# Edits to a minibinder against bacterial phosphoglycolate phosphatase

The target was a bacterial phosphoglycolate phosphatase.

Target sequence: MVKLVIFDLDGTLLNSLDDLAVSTNYALQKHRYPTHELLEYRRFVGNGINKLLERALPEEARTEENVLKIREDFMAYYAVHKADYTAPYPGIAELLEALRKKNILLAVASNKYHSATQALIPHYFGENTFGFVYGQREGIPVKPDPTIVFDILKEAGVKPEEVLYVGDSGVDMQTASNSGIVSIGVTWGFRSAEELKENGAIHIVDRPSDILKLLR

Starting binder: SRRERKRRVRAALEEVDEEFVEAMSKLKKAVREAFPDDKEEVEAYYKELEQVQEDFFVAMLKLKRRAR

Here is the predicted structure of the unmutated complex.
């Protein structure tokens, strides 16, 4: 019996690509680096801010020093603008309501920094929809390390066999596998169905409502 | 009109957003220049400033909704 569903945030619950892309391009421009078309950012997002910025930099400029320099401007811009274009994917609100009516607990496990994750979830979904909301926290390894999932399971008092993990990237599929949890790869997000399959997705769904069929 | 007045307030809020972005960038640069060899101290300031940024974000969203 499923008692908890854990969701990734960017590319799963929220279509956040444009805000991430605009904020990265702002930082790149400020440091006189080439910018990218917004859709190119689908390949860059998913492994945390430092990796996003590294991928966006020209190959010859991919150093820790340069990542940290542009990160300062990225963080300043994104902190103010992160909800300018961001919206839930179609069908997500209905899915969350259906799960709540079935008394299934809801959690967020994101590589986005913790304070932004904590701010965005109540803004888009209300204060009481998700019982457990974690982003990237200092001293805790980012996904695909399973620590964020284990922290959620412990706080929720559930076993891995009672949990579904929903995400849109190979990192999410690896996180679920490393946690011993059944994965659901979603095709509406940033990464391809092929990447989901290659990284061990147990289920792949095209619409949020299809997740309700997997609650057994 | 009332809508026109709200549009002026919203434009002012967007200007404050950009001023805040610039202020935070300047402050982070000053912290790095003050502690060029102490990454732990810089990270401590950045963590505090992260909270300031999130508090600002939440406050501004409330004001922007009121100005719709």

All structures and changes in binding described here came from computation, not measurement.

## The contact around target Leu68 and Glu72

The first mutant carried Tyr46→Trp in the binder's second helix, where the tyrosine had lain against the target's Glu72 and hydrogen-bonded to it. The model indicated improved binding, and the edit was kept. Trp46 gave up the hydrogen bond but covered the target's Leu68, Arg71 and Glu72, while binder Arg32 also reached Leu68. The broader ring probably buried more nonpolar surface.

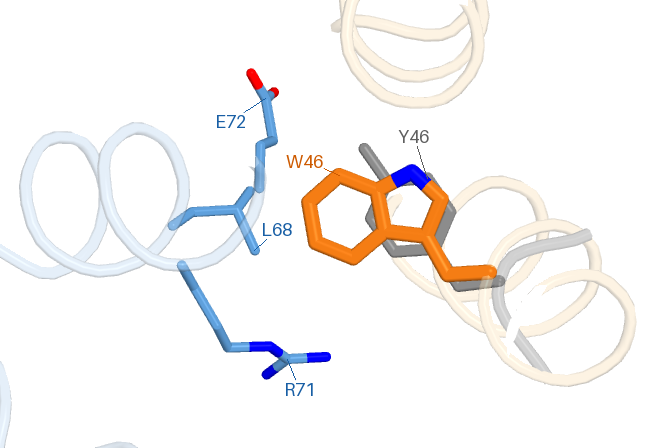
Tyr46→Trp beside target Leu68, Arg71 and Glu72, with the old side chain gray, the new one orange and target residues blue, as in all close-ups. Only one of the repeated predictions is pictured each time, with dashes for its possible hydrogen bonds; the text counts only contacts that most of the models share.

## The first helix near target Tyr77 and His81

Val21→Glu replaced a binder side chain nestled among the target's Tyr26, Ala76, Tyr77 and Val80. With this edit, the binder was predicted to bind far worse than the best design so far. No reliable pose emerged, plausibly because a longer, polar group was costly to bury in this hydrophobic patch.

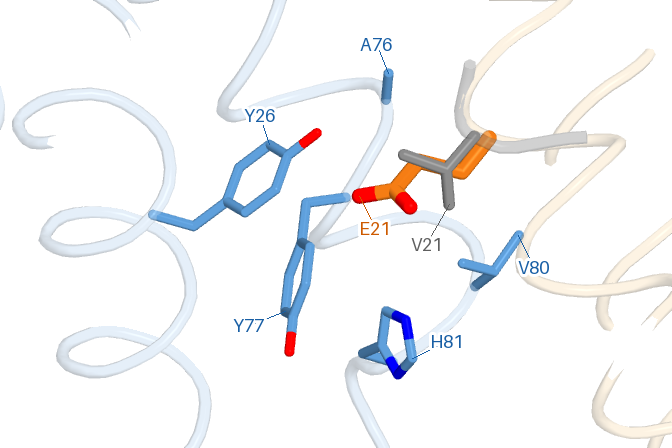
Val21→Glu with target Tyr26, Ala76, Tyr77, Val80 and His81.

Glu18→Met altered a binder residue that had hydrogen-bonded to the target's His81 in the starting design but had no persistent contact in the best design so far. The modelled complex became much less stable. Met18 touched the target's Tyr77 and binder Phe57 gained contact with Val80, so the contacts did not explain the loss.

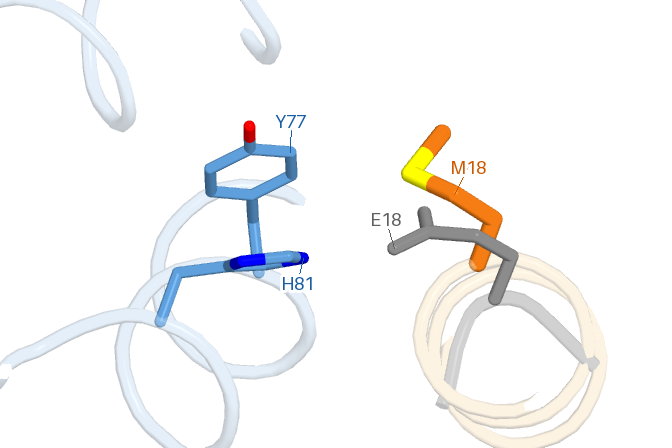
Glu18→Met with target Tyr77 and His81.

Glu18→Lys reversed the charge at the same loosely engaged position. The prediction was for impaired binding. Lys18 found no lasting partner; binder Glu54 gained contact with the target's Ala119, while binder Arg32 lost Leu68. These distant shifts offered no clear cause.

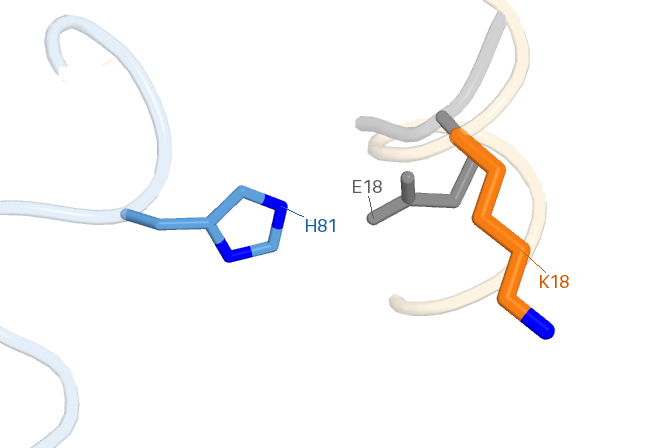
Glu18→Lys near target His81.

Glu18→Asp kept the charge but shortened the side chain. This mutant was expected to bind worse than the best design so far. Asp18 made no consistent contact, and binder Glu22 lost its hydrogen bond to the target's Tyr26. Glu18 was retained; both its length and its charge may have mattered, perhaps for an intermittent bond to His81.

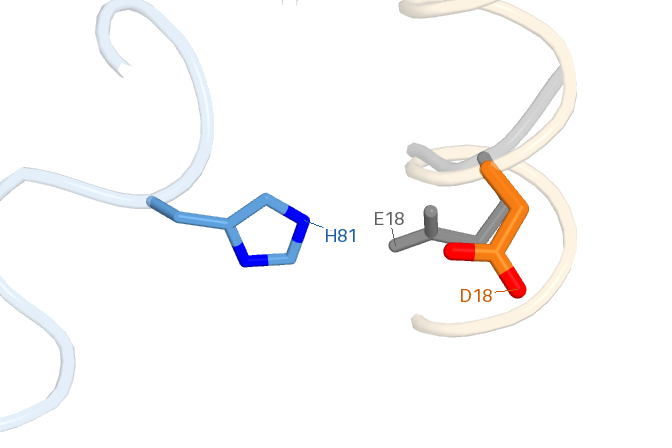
Glu18→Asp near target His81.

## The second helix near target Lys82 and His123

Leu61→Arg changed a binder residue that rested on the target's His123. The computed complex was far less stable and could not be placed with confidence. A long, charged side chain was presumably a poor substitute for compact nonpolar contact with the histidine ring.

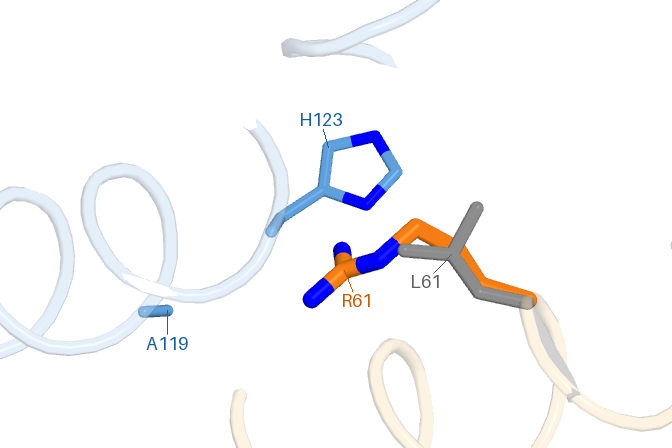
Leu61→Arg, laid onto the earlier design's pose, with target Ala119 and His123.

Glu54→Lys replaced the binder acid that formed a salt bridge with the target's Lys82 and touched Ser115. The model reported severely impaired binding and gave no dependable arrangement of the chains. The edit likely turned attraction to Lys82 into repulsion.

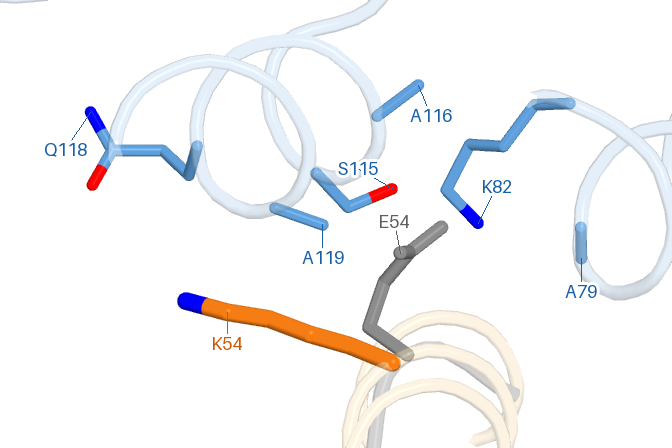
Glu54→Lys with target Ala79, Lys82, Ser115, Ala116, Gln118 and Ala119.

Phe57→Ile removed a binder ring that sat against the target's Lys82, Ala83 and Ala119. Carrying isoleucine, the binder was predicted to bind much worse than the best design so far, and its position was uncertain. Hydrophobicity alone appeared insufficient, as the shorter, branched side chain probably could not fill the ring's space.

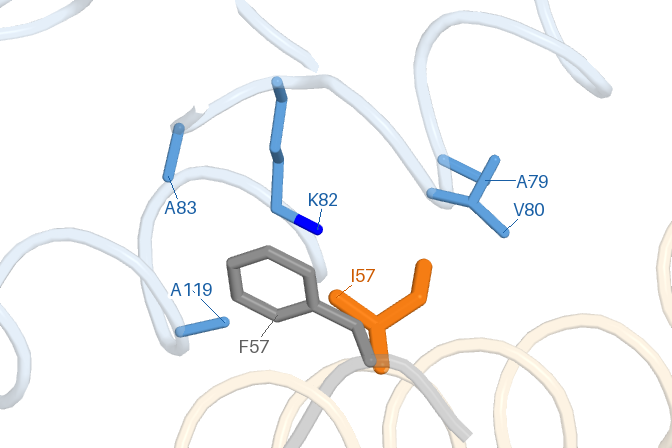
Phe57→Ile with target Ala79, Val80, Lys82, Ala83 and Ala119.

## The edge near target Glu64 and Leu68

Lys39→Arg, early in the binder's second helix, altered a residue with no regular target contact. The complex was computed to be more stable, and the edit was carried forward alongside Trp46. Arg39 formed a salt bridge with the target's Glu64 and lay against Leu68. Since the charge was unchanged, the gain probably came from arginine's reach and its broad, hydrogen-bonding guanidinium group.

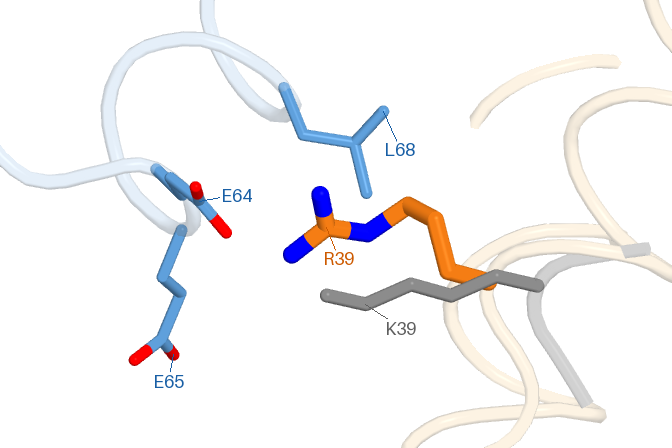
Lys39→Arg with target Glu64, Glu65 and Leu68.

Trp46→Tyr restored the original binder residue in place of the ring covering the target's Leu68, Arg71 and Glu72. The model showed greatly impaired binding. Tyr46 made only a hydrogen bond to Glu72, while binder Lys28 lost contact with Glu72 and binder Arg32 drew away from Leu68 and Lys69. This suggested that tryptophan also steadied neighboring contacts.

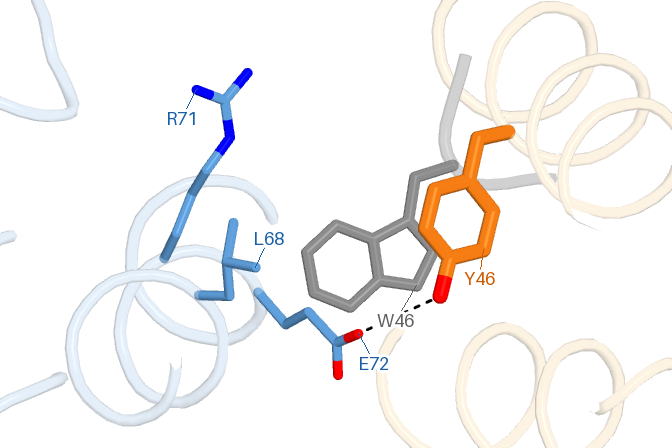
Trp46→Tyr with target Leu68, Arg71 and Glu72.

## The nonpolar surface around target Val80

Val21→Gln put a neutral amide at the binder position enclosed by the target's Tyr26, Ala76, Tyr77 and Val80. Predicted binding was far worse than for the best design so far, with no trustworthy pose. Because glutamine fared like glutamate, added length or polarity seemed a likelier cause than charge alone.

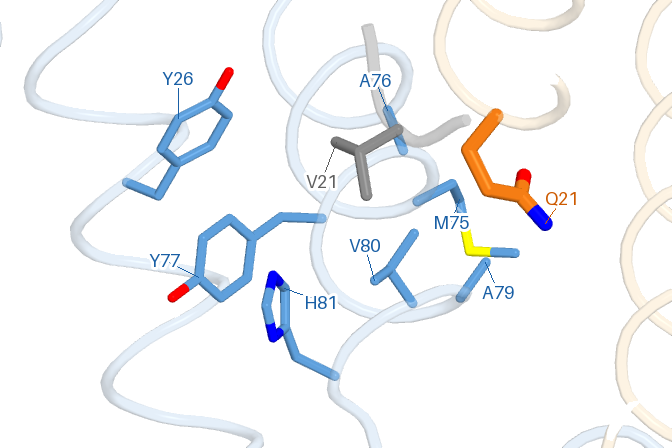
Val21→Gln with target Tyr26, Met75, Ala76, Tyr77, Ala79, Val80 and His81.

Phe57→Gln exchanged the binder ring touching the target's Lys82, Ala83 and Ala119 for a flexible, polar side chain. The modelled complex was much less stable and had no well-defined geometry. Glutamine presumably could not supply the same flat, nonpolar face.

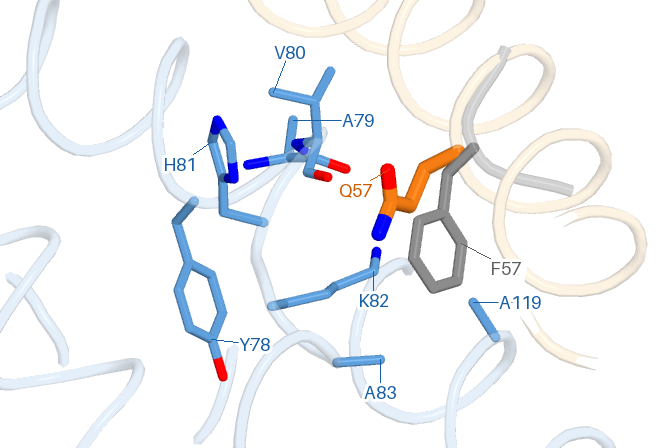
Phe57→Gln with target Tyr78, Ala79, Val80, His81, Lys82, Ala83 and Ala119.

Phe57→Tyr kept that ring and added a hydroxyl. The model indicated sharply impaired binding and did not settle on a pose. The site may have lacked room or a partner for the hydroxyl. Together, the substitutions suggested a need for both phenylalanine's shape and its nonpolar character.

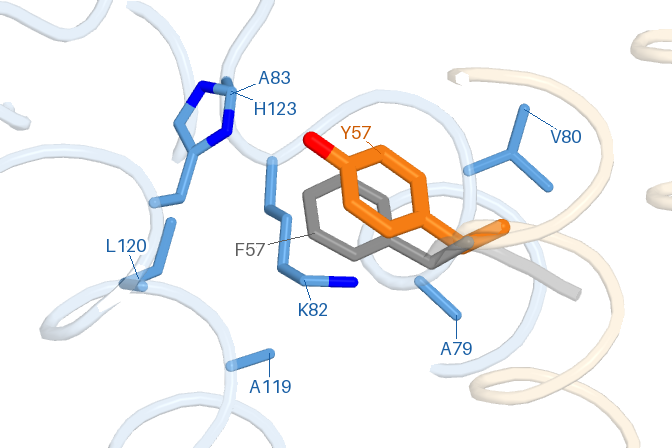
Phe57→Tyr with target Ala79, Val80, Lys82, Ala83, Ala119, Leu120 and His123.

## The target helix from Glu64 to Met75

Arg32→His, in the binder's first helix, replaced a side chain that ran along the target's Leu68, Lys69 and Glu72 and formed a salt bridge with Glu72. The mutant was expected to bind far worse than the best design so far. His32 touched and hydrogen-bonded to Glu72 only. Losing the salt bridge and the longer reach apparently outweighed any relief of repulsion from Lys69.

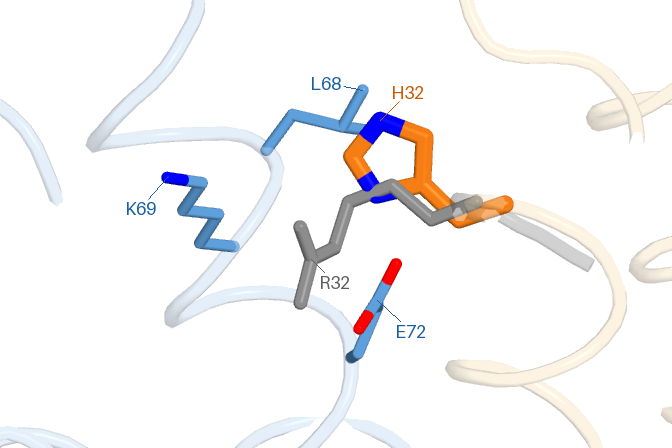
Arg32→His with target Leu68, Lys69 and Glu72.

Arg39→Glu reversed the charge of the binder residue that paired with the target's Glu64 and touched Leu68. The computed complex was far less stable. Glu39 had no lasting contact, binder Lys28 lost Glu72, and binder Arg32 moved off Leu68 and Lys69. Repulsion from Glu64 may have loosened this end of the interface.

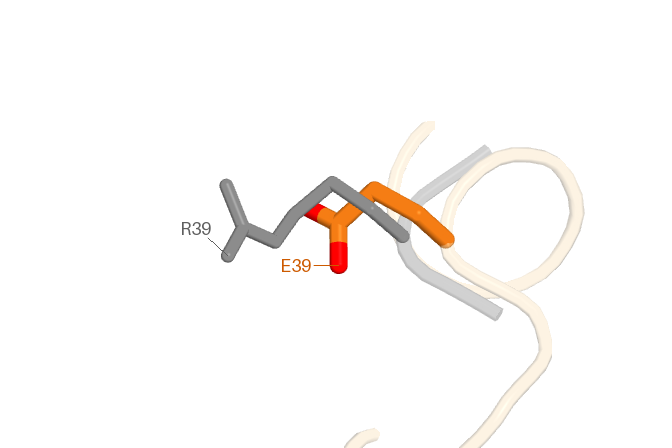
Arg39→Glu, with the old binder laid onto the new pose and no target residue close enough to be drawn.

Lys28→Phe changed a first-helix binder residue that leaned on the target's Glu72. The prediction was for improved binding, and the edit was kept. Phe28 contacted both Glu72 and Met75, and binder Met24 reached Ala76. Binder Phe20 lost contact with Val80, binder Glu50 lost its hydrogen bond to Ser115, and binder Arg32 was no longer close to the like charge of Lys69. Added nonpolar burial around Met75 probably outweighed the lost contacts.

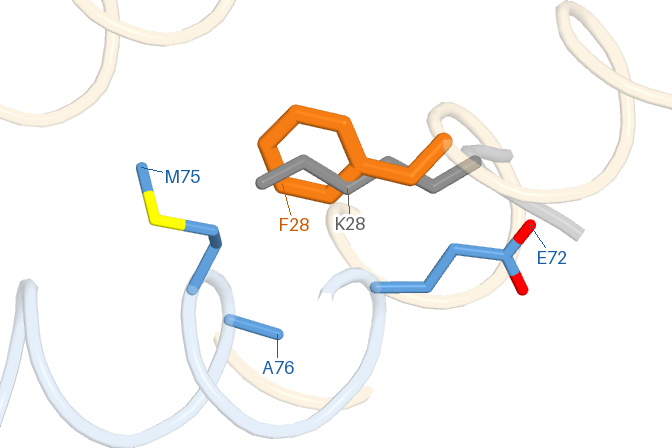
Lys28→Phe with target Glu72, Met75 and Ala76.

Glu43→Asn, in the binder's second helix, removed an acid that formed a salt bridge with the target's Arg71. The mutant was predicted to bind about as well as the best design so far and was not kept. Asn43 instead touched and hydrogen-bonded to the target's Glu138, and binder Glu50 regained its bond to Ser115. These polar interactions may have offset the lost salt bridge.

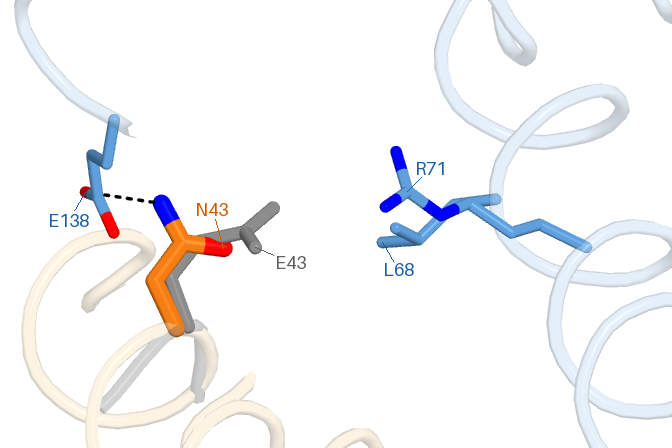
Glu43→Asn with target Leu68, Arg71 and Glu138.

## The interface as a whole

The best design overall combined Tyr46→Trp, Lys39→Arg and Lys28→Phe. It had a confidently modelled interface and was predicted to bind far better than the starting design.

Final binder: SRRERKRRVRAALEEVDEEFVEAMSKLFKAVREAFPDDREEVEAYWKELEQVQEDFFVAMLKLKRRAR

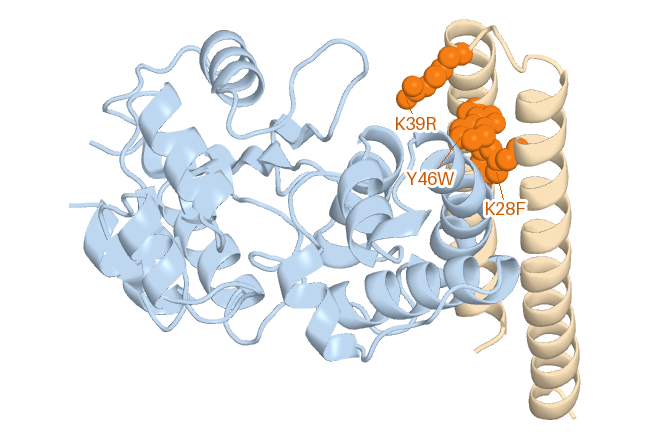
The whole final complex, with the target pale blue, the binder pale orange and the side chains that differ from the start as orange spheres.

The predictions favored large side chains along the target's helix from Glu64 to Met75, where all the gains arose. Binder Trp46 and Phe28 supplied aromatic cover for Leu68, Arg71, Glu72 and Met75, while binder Arg39 and Arg32 combined salt bridges to Glu64 and Glu72 with side-chain packing. Tyrosine at 46, histidine at 32 and glutamate at 39 were strongly disfavored.

Elsewhere, the predictions favored keeping the binder's original residues: small, nonpolar Val21 against the target's Ala76, Tyr77 and Val80; Phe57 against Lys82 and Ala83; Leu61 against His123; and acidic Glu54 opposite Lys82. Glu18, near His81, was also preferred to every replacement tried, whereas position 43 tolerated asparagine. The main changes to avoid were longer polar side chains at 21, positive charge at 54 or 61, and even close substitutes for phenylalanine at 57.